# Side-chain substitutions in a minibinder against HicB

The target was the pilus assembly protein HicB from Parabacteroides.

Target sequence: MEIIAIIEKNENNYYQISSDDELQGCCFGGYGYSVAEAKEDFYKSIQEAKEIITERGDEIPKEAEDIKVSFRYDIPALFNYFDWINVSQFAKRAGVNESKMRQYKAGLAYASETTTKKILKTLQDLSKELQTATL

Starting minibinder: MLKERILAELQRMRDEADAVRLIIYDEEGNAVILRAPLESESIMEDNAERASNMVARKLGKDKEYTIKLIPLNQ

Folding the sequences together gives this model.
């Protein structure tokens, strides 16, 4: 079975992963100070859910024996924090469709890993440019 | 409030474990089950808020809940 997991960076500067998917009443969740740590923690929550189901005397569904997790990113927090950034100009710079970027900002769509890497790269490049700017 | 009840339970467990299996039941036996690290006060507060929000969304609001914590030591 496939699980959709949403990654966000919270106000306390760490990553949280959540999902609307569940396994027989068990919800999944993870956290970490890096995306990698949060993903690992999320996978642990899936294994703990299977343990709980077995402890209840229930059978784990066959489709749950091979779980595939698709991670997506919740982008609105980024643009809410950097509210001075023009979204359309940022999208152009990132090589991301402007309409899609507006959807990501509005929480109407979740960005893929590839798109998120483009966004992060653009931020990193801007940071370097700002450091070298002179007036 | 459920967030504050959860936080108090997490704080009590901090000296006994690095993380807990946090289980919250409604009156019908439906449950929200989470792994909750106990690493710092900030993390416990965020986990309490996350758990409370998930309970409201999955189990509903204004119910009697039971909170169970199981230490994780793997």
């Amino acid at each position: 079975m496939e699980i959709i997991a949403i990654i966000e960076k919270n106000e306390n500067n760490y990553y949280q992963i959540s999902s609307d998917d569940e396994l027989q009443g068990c919800c999944f969740g993870g956290y970490g100070y890096s995306v990698a740590e949060a993903k690992e923690d999320f996978y642990k929550s899936i294994q703990e859910a299977k343990e709980i189901i077995t402890e209840r005397g229930d059978e784990i569904p066959k489709e749950a024996e091979d779980i595939k997790v698709s991670f997506r990113y919740d982008i609105p927090a980024l643009f809410n924090y950097f509210d001075w950034i023009n979204v359309s100009q940022f999208a152009k710079r990132a090589g991301v469709n402007e309409s899609k970027m507006r959807q990501y900002k509005a929480g109407l769509a979740y960005a893929s890993e590839t798109t998120t890497k483009k966004i992060l790269k653009t931020l990193q490049d801007l940071s370097k440019e700002l450091q070298t700017a002179t007036l | 409030m459920l967030k504050e009840r959860i936080l108090a339970e997490l704080q009590r467990m901090r000296d006994e474990a690095d993380a807990v299996r946090l289980i919250i039941y409604d009156e019908e036996g439906n449950a929200v089950i989470l792994r909750a690290p106990l690493e710092s006060e900030s993390i416990m507060e965020d986990n309490a808020e996350r758990a409370s929000n998930m309970v409201a969304r999955k189990l509903g609001k204004d119910k009697e809940y039971t909170i169970k914590l199981i230490p994780l030591n793997q």

All structures and binding outcomes described here were computed rather than measured.

## K58H

K58, in the binder's second helix, formed a salt bridge with target E22, hydrogen-bonded to the D20 backbone and lay against C27. The histidine mutant looked like an improvement in predicted binding and became the current lead.

H58 hydrogen-bonded to target E22 and the S19 backbone while resting on D20, E22 and C27. A compact polar ring may suit this loop better than a flexible lysine. Contacts also shifted farther away, where binder R21 paired with target E48 and binder Y25 met target I52, so the gain may not have been purely local.

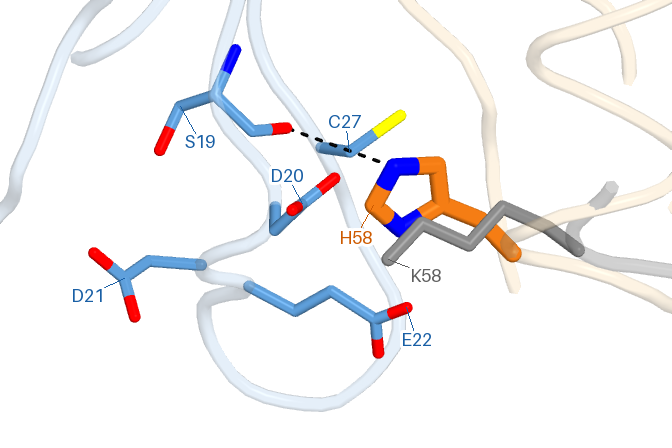
K58H beside target S19, D20, E22 and C27, with the old side chain in gray, the new one in orange and target residues in blue. Each close-up shows one of several predicted models, with close polar atoms joined by dashes; the discussion ignores those that don't recur across predictions.

## N30P

N30, in the binder's second strand, rested against target G25. With proline there, predicted binding deteriorated relative to the current lead.

The complex could not be modelled with confidence. Proline lacks an amide hydrogen and restricts the backbone, so it may have distorted a strand that paired directly with the target.

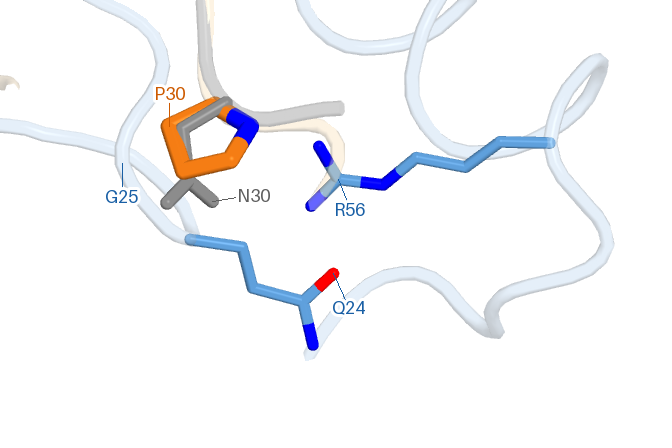
N30P near target Q24, G25 and R56.

## A31V

Binder A31, next along that strand, made backbone hydrogen bonds with target G25 and C27 and touched I52. For the valine variant, the predicted affinity declined.

V31 kept these contacts and added target C26, but binder Y25 lost target I52 and binder I33 stopped packing against target E48. The branched side chain probably crowded its neighbors out of position.

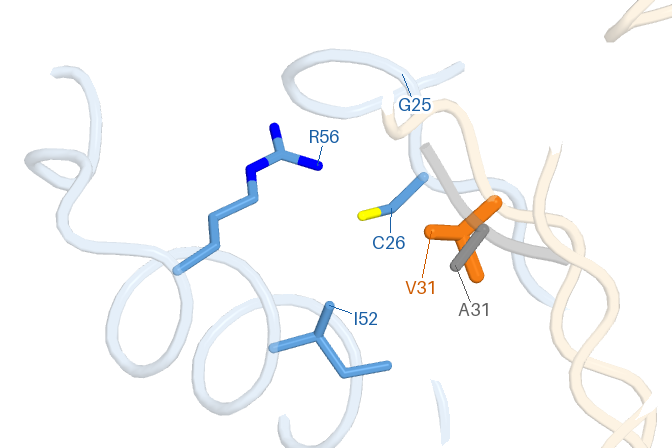
A31V with target G25, C26 and I52.

## R50Y

R50, in the binder's second helix, lay against target Q16. Tyrosine left the binder's modelled hold on the target about as it was, and the current lead was retained.

Y50 still covered target Q16 and hydrogen-bonded to S18. A long side chain with a polar tip apparently served here even without a positive charge.

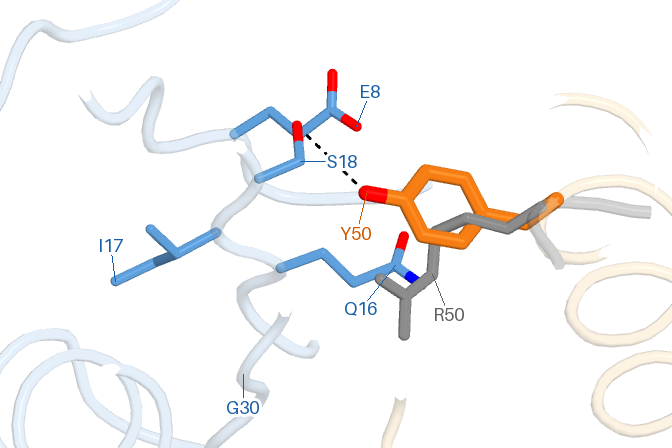
R50Y beside target Q16, I17 and S18.

## A31L

Leucine replaced binder A31, which touched target I52 and paired through its backbone with G25 and C27. In the prediction, this mutant looked like a step backward.

No reliable binding arrangement emerged. As with valine, the likely difficulty was added bulk where the chains ran close together.

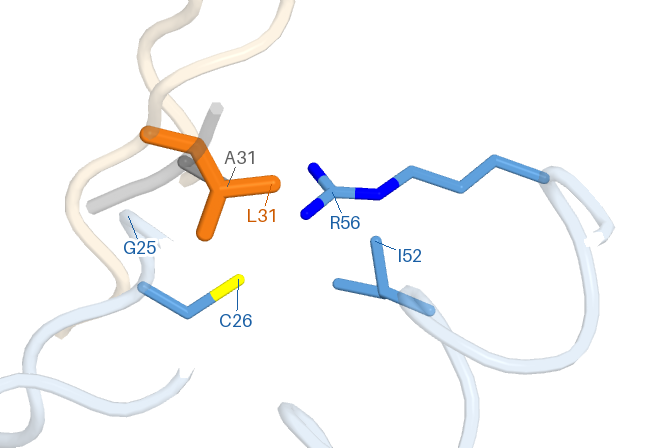
A31L with target G25, C26 and I52.

## L59Q

L59, in the binder's second helix, only grazed target G25. With glutamine, computed binding held roughly steady, and the current lead was unchanged.

Q59 had no persistent contact with the target. The position seemed too peripheral for this change in polarity to matter.

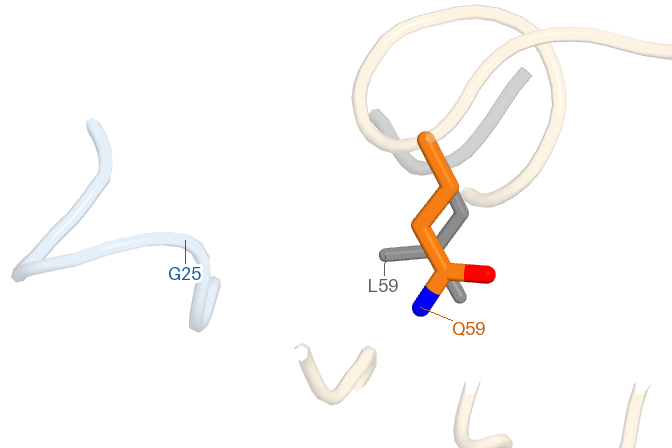
L59Q near target G25.

## R21Y

R21, in the binder's first strand, lay along target E48 and formed a salt bridge with it. For the tyrosine variant, the predicted affinity fell sharply.

The binder could no longer be placed confidently. Tyrosine removed a positive charge facing an acidic part of the target's helix, and its rigid ring may also have fitted poorly.

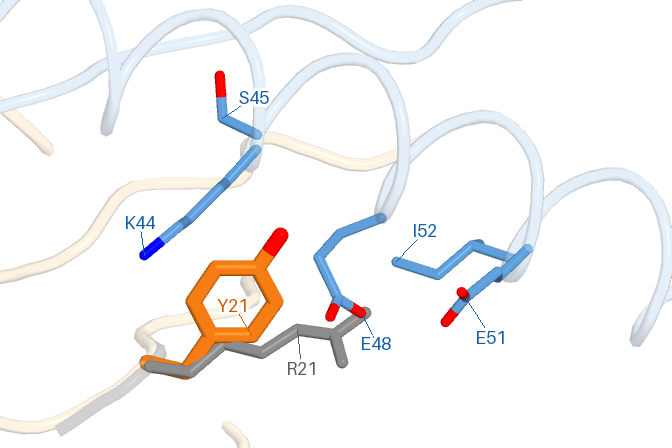
R21Y facing target K44, E48 and E51.

## A31M

Methionine was substituted for binder A31, at its close contact with target G25, C27 and I52. It left the modelled hold looser than that of the current lead.

M31 preserved the backbone bonds and touched target C26 and I52, but binder Y25 again lost I52. Valine, leucine and methionine had all fared worse than alanine, suggesting too little room even for a flexible chain.

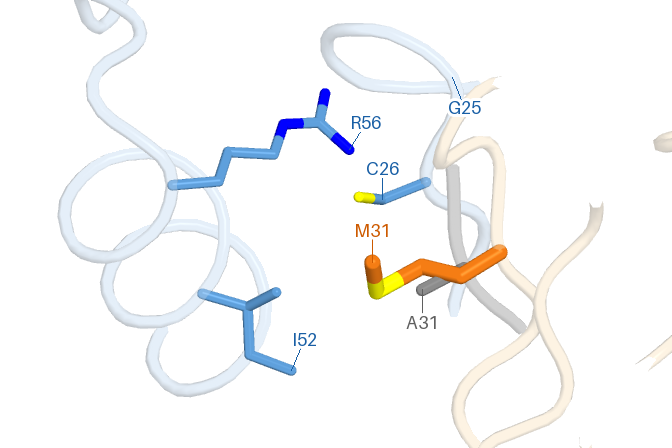
A31M with target G25, C26 and I52.

## I33Y

Binder I33, in the second strand, made backbone hydrogen bonds with target C27 and G29, and its side chain nestled against S45, E48, A49 and I52. The tyrosine mutant looked like a large step backward in predicted binding.

The modelled complex was too uncertain for its contacts to be read. A large ring with a hydroxyl group probably could not occupy the space that isoleucine filled against the target's helix.

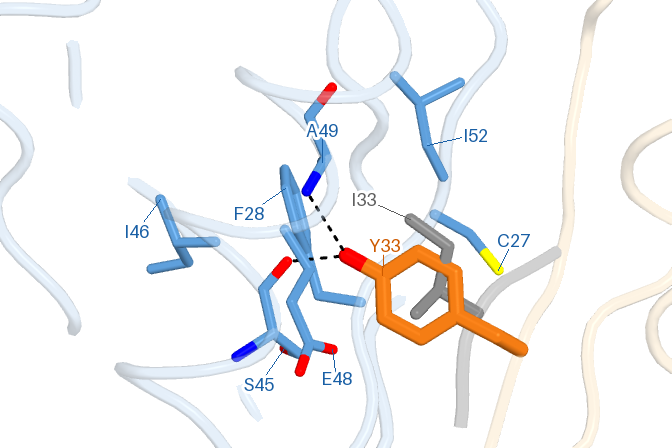
I33Y among target C27, S45, E48, A49 and I52.

## Y25N

Y25, in the binder's first strand, leaned on target I52. With asparagine, predicted binding deteriorated against the current lead.

N25 made no lasting target contact, and a new contact between binder E39 and target Y33 did not compensate. Asparagine was presumably too short and polar to cover the hydrophobic isoleucine.

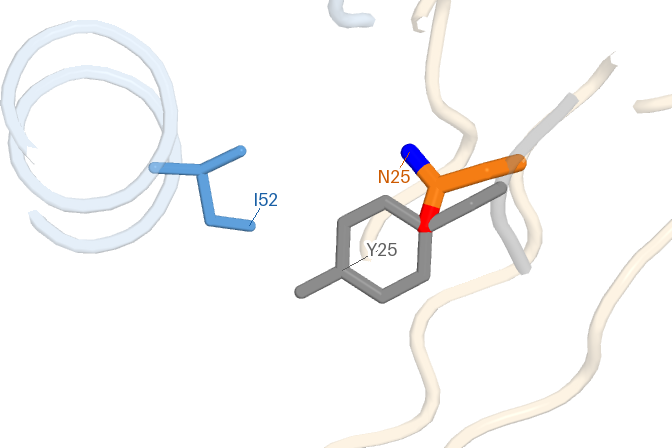
Y25N near target I52.

## D46A

In the current lead, D46 of the binder's second helix only brushed target N12. For the alanine variant, the computed affinity declined.

A46 brushed the same residue, so the contacts did not explain the loss. Aspartate had hydrogen-bonded to target N12 and Y14 in the starting model, hinting that a polar group was useful here.

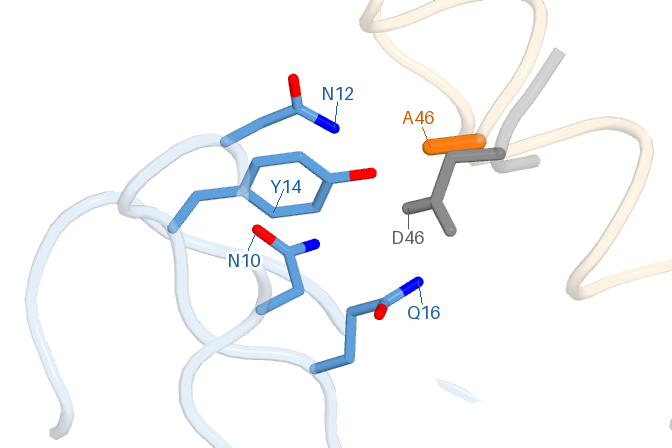
D46A near target N10, N12 and Y14.

## R35K

R35, in the binder's second strand, formed salt bridges with target D41 and E48 and lay against Y31 and D41. Lysine left the predicted hold tighter, and this design, which also carried H58, became the current lead.

K35 remained against target Y31 and D41 but lacked the salt bridges, so the contacts offered no clear reason for the gain. One possibility is that the smaller charged group eased crowding near binder R21, which also engaged target E48.

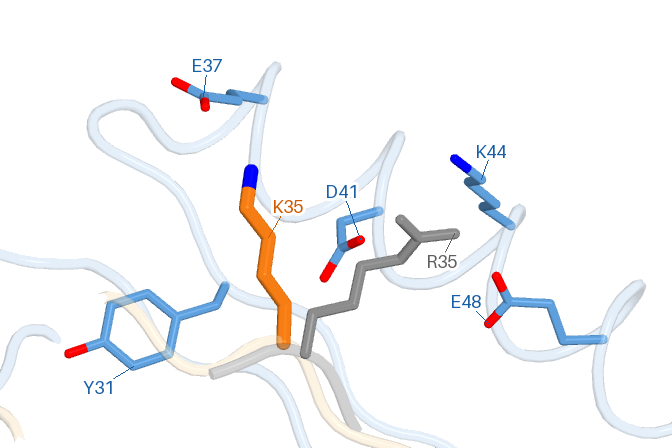
R35K with target Y31, D41 and E48.

## V32A

Binder V32, in the second strand, was in contact with target C27. The alanine mutant looked like a large improvement in predicted binding and became the current lead, retaining H58 and K35.

A32 scarcely reached target C27, but binder M54 now settled against C27 and F28. Trimming the valine may have let the binder's second helix close onto the target. The gain came despite the loss of the backbone bond from binder A31 to target G25 and of the contact between binder K35 and target Y31.

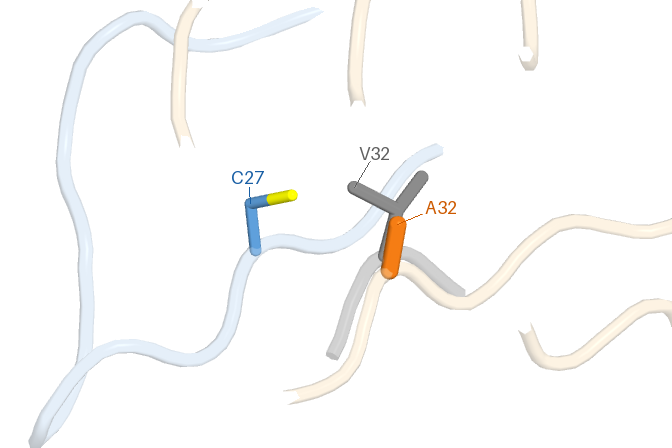
V32A beside target C27.

## R21L

By this stage, binder R21 formed salt bridges with target D41 and E48. With leucine in its place, computed binding deteriorated severely relative to the current lead.

L21 still touched target E48 but could not pair with its charge. Binder K35 also lost a salt bridge to target E37, and binder E39 a hydrogen bond to target Y14, although the contacts lost with V32A returned. Together with R21Y, this pointed to the positive charge as the important feature at position 21.

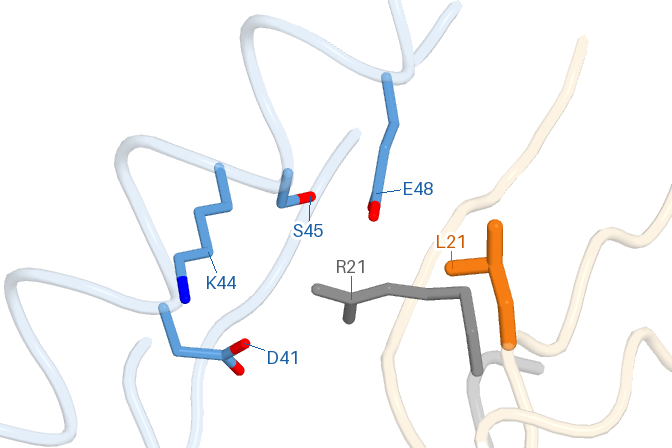
R21L facing target D41 and E48.

## R50V

Binder R50 now lay against target Q16 and hydrogen-bonded to the I17 backbone. For the valine variant, the predicted affinity dropped.

V50 made only glancing contact with target Q16 and offered no side-chain hydrogen bond. Since tyrosine had been tolerated in an earlier lead, reach and a polar tip probably mattered more than charge. Valine's low helix propensity may also have contributed.

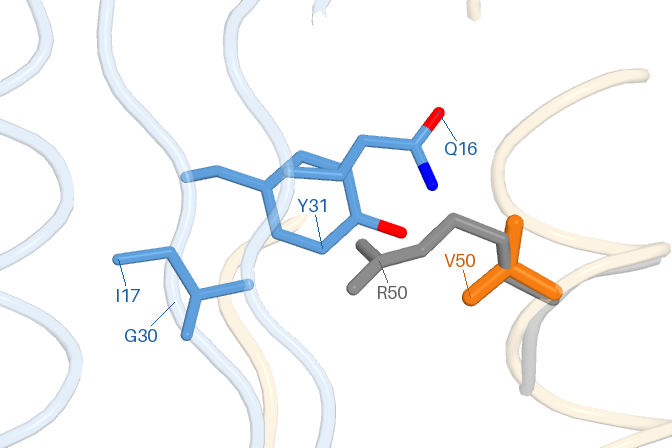
R50V near target Q16 and I17.

## P37L

P37, in the binder's second strand, sat against target Y14 and Y31. Leucine left the modelled hold looser than that of the current lead.

L37 kept target Y14 but exchanged Y31 for Y33. Binder D46 and N47 gained hydrogen bonds to target Y14, while binder E39, R50 and M54 lost their respective links to target Y14, I17 and F28. The compact proline ring likely fitted the tyrosines in a way that also kept the second helix seated.

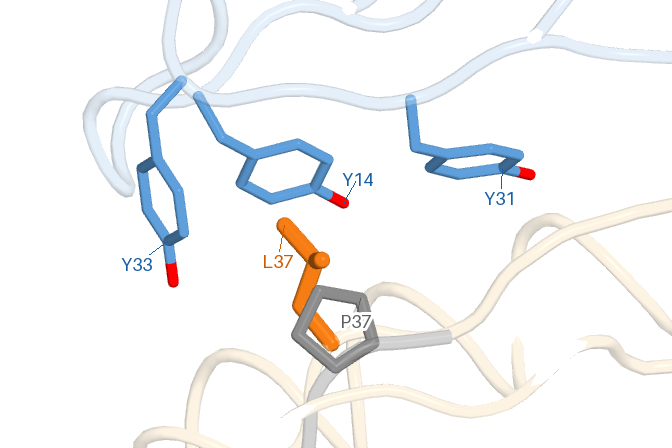
P37L among target Y14, Y31 and Y33.

## I33L

Binder I33, resting on target S45, E48, A49 and I52, was replaced by its isomer leucine. This mutant looked like a step backward in predicted binding.

L33 retained the backbone bonds to target C27 and G29 but lost S45. Elsewhere, binder K35 regained target Y31 and binder E39 lost its bond to target Y14. With tyrosine also disfavored, the site appeared to select for shape as well as hydrophobicity, and isoleucine's β-branching generally suits a strand.

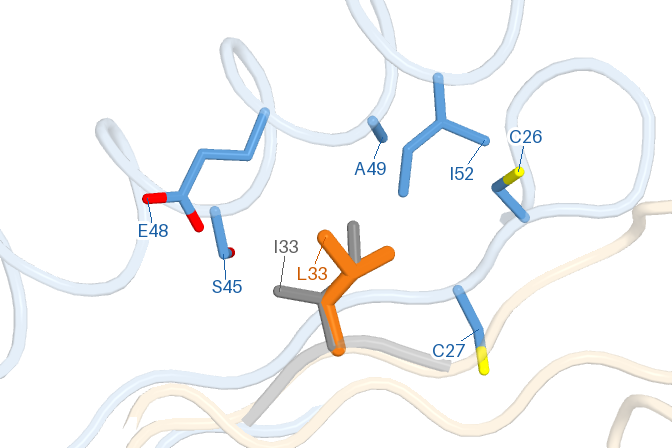
I33L among target S45, E48, A49 and I52.

## The final design

The best design combined K58H, R35K and V32A. It was predicted to bind far better than the starting minibinder, and its interface was modelled with confidence.

Final sequence: MLKERILAELQRMRDEADAVRLIIYDEEGNAAILKAPLESESIMEDNAERASNMVARHLGKDKEYTIKLIPLNQ

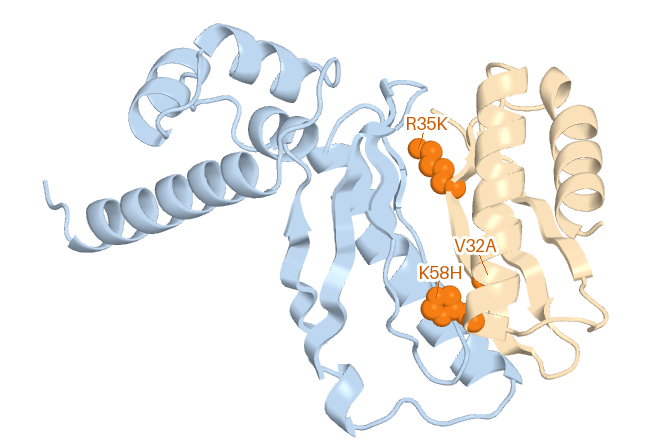
The final complex, with the target in pale blue, the binder in pale orange and the side chains changed by K58H, R35K and V32A as orange spheres.

## What the predictions favored

The predictions favored a binder strand paired backbone to backbone with target C27 and G29, with closely fitted side chains. Alanine was preferred at binder positions 31 and 32, and isoleucine at 33, against the target's helix. Tyrosine at binder position 25 covered target I52, and proline at 37 fitted target Y14 and Y31.

The acidic face of the target's helix called for positive charge: arginine at binder position 21 for target D41 and E48, and lysine rather than arginine at 35, near target E37. Along the binder's second helix, the models favored aspartate over alanine at 46, a long, polar-tipped residue at 50 and histidine at 58, with M54 lying on target C27 and F28. Binder position 59 tolerated a polar replacement.

The binder changes to avoid, by these predictions, were proline at 30, added bulk at 31, an altered shape at 33 or 37, shorter side chains at 25 or 50, and loss of the charge at 21. The most costly were the replacements of R21 and the aromatic ring at 33.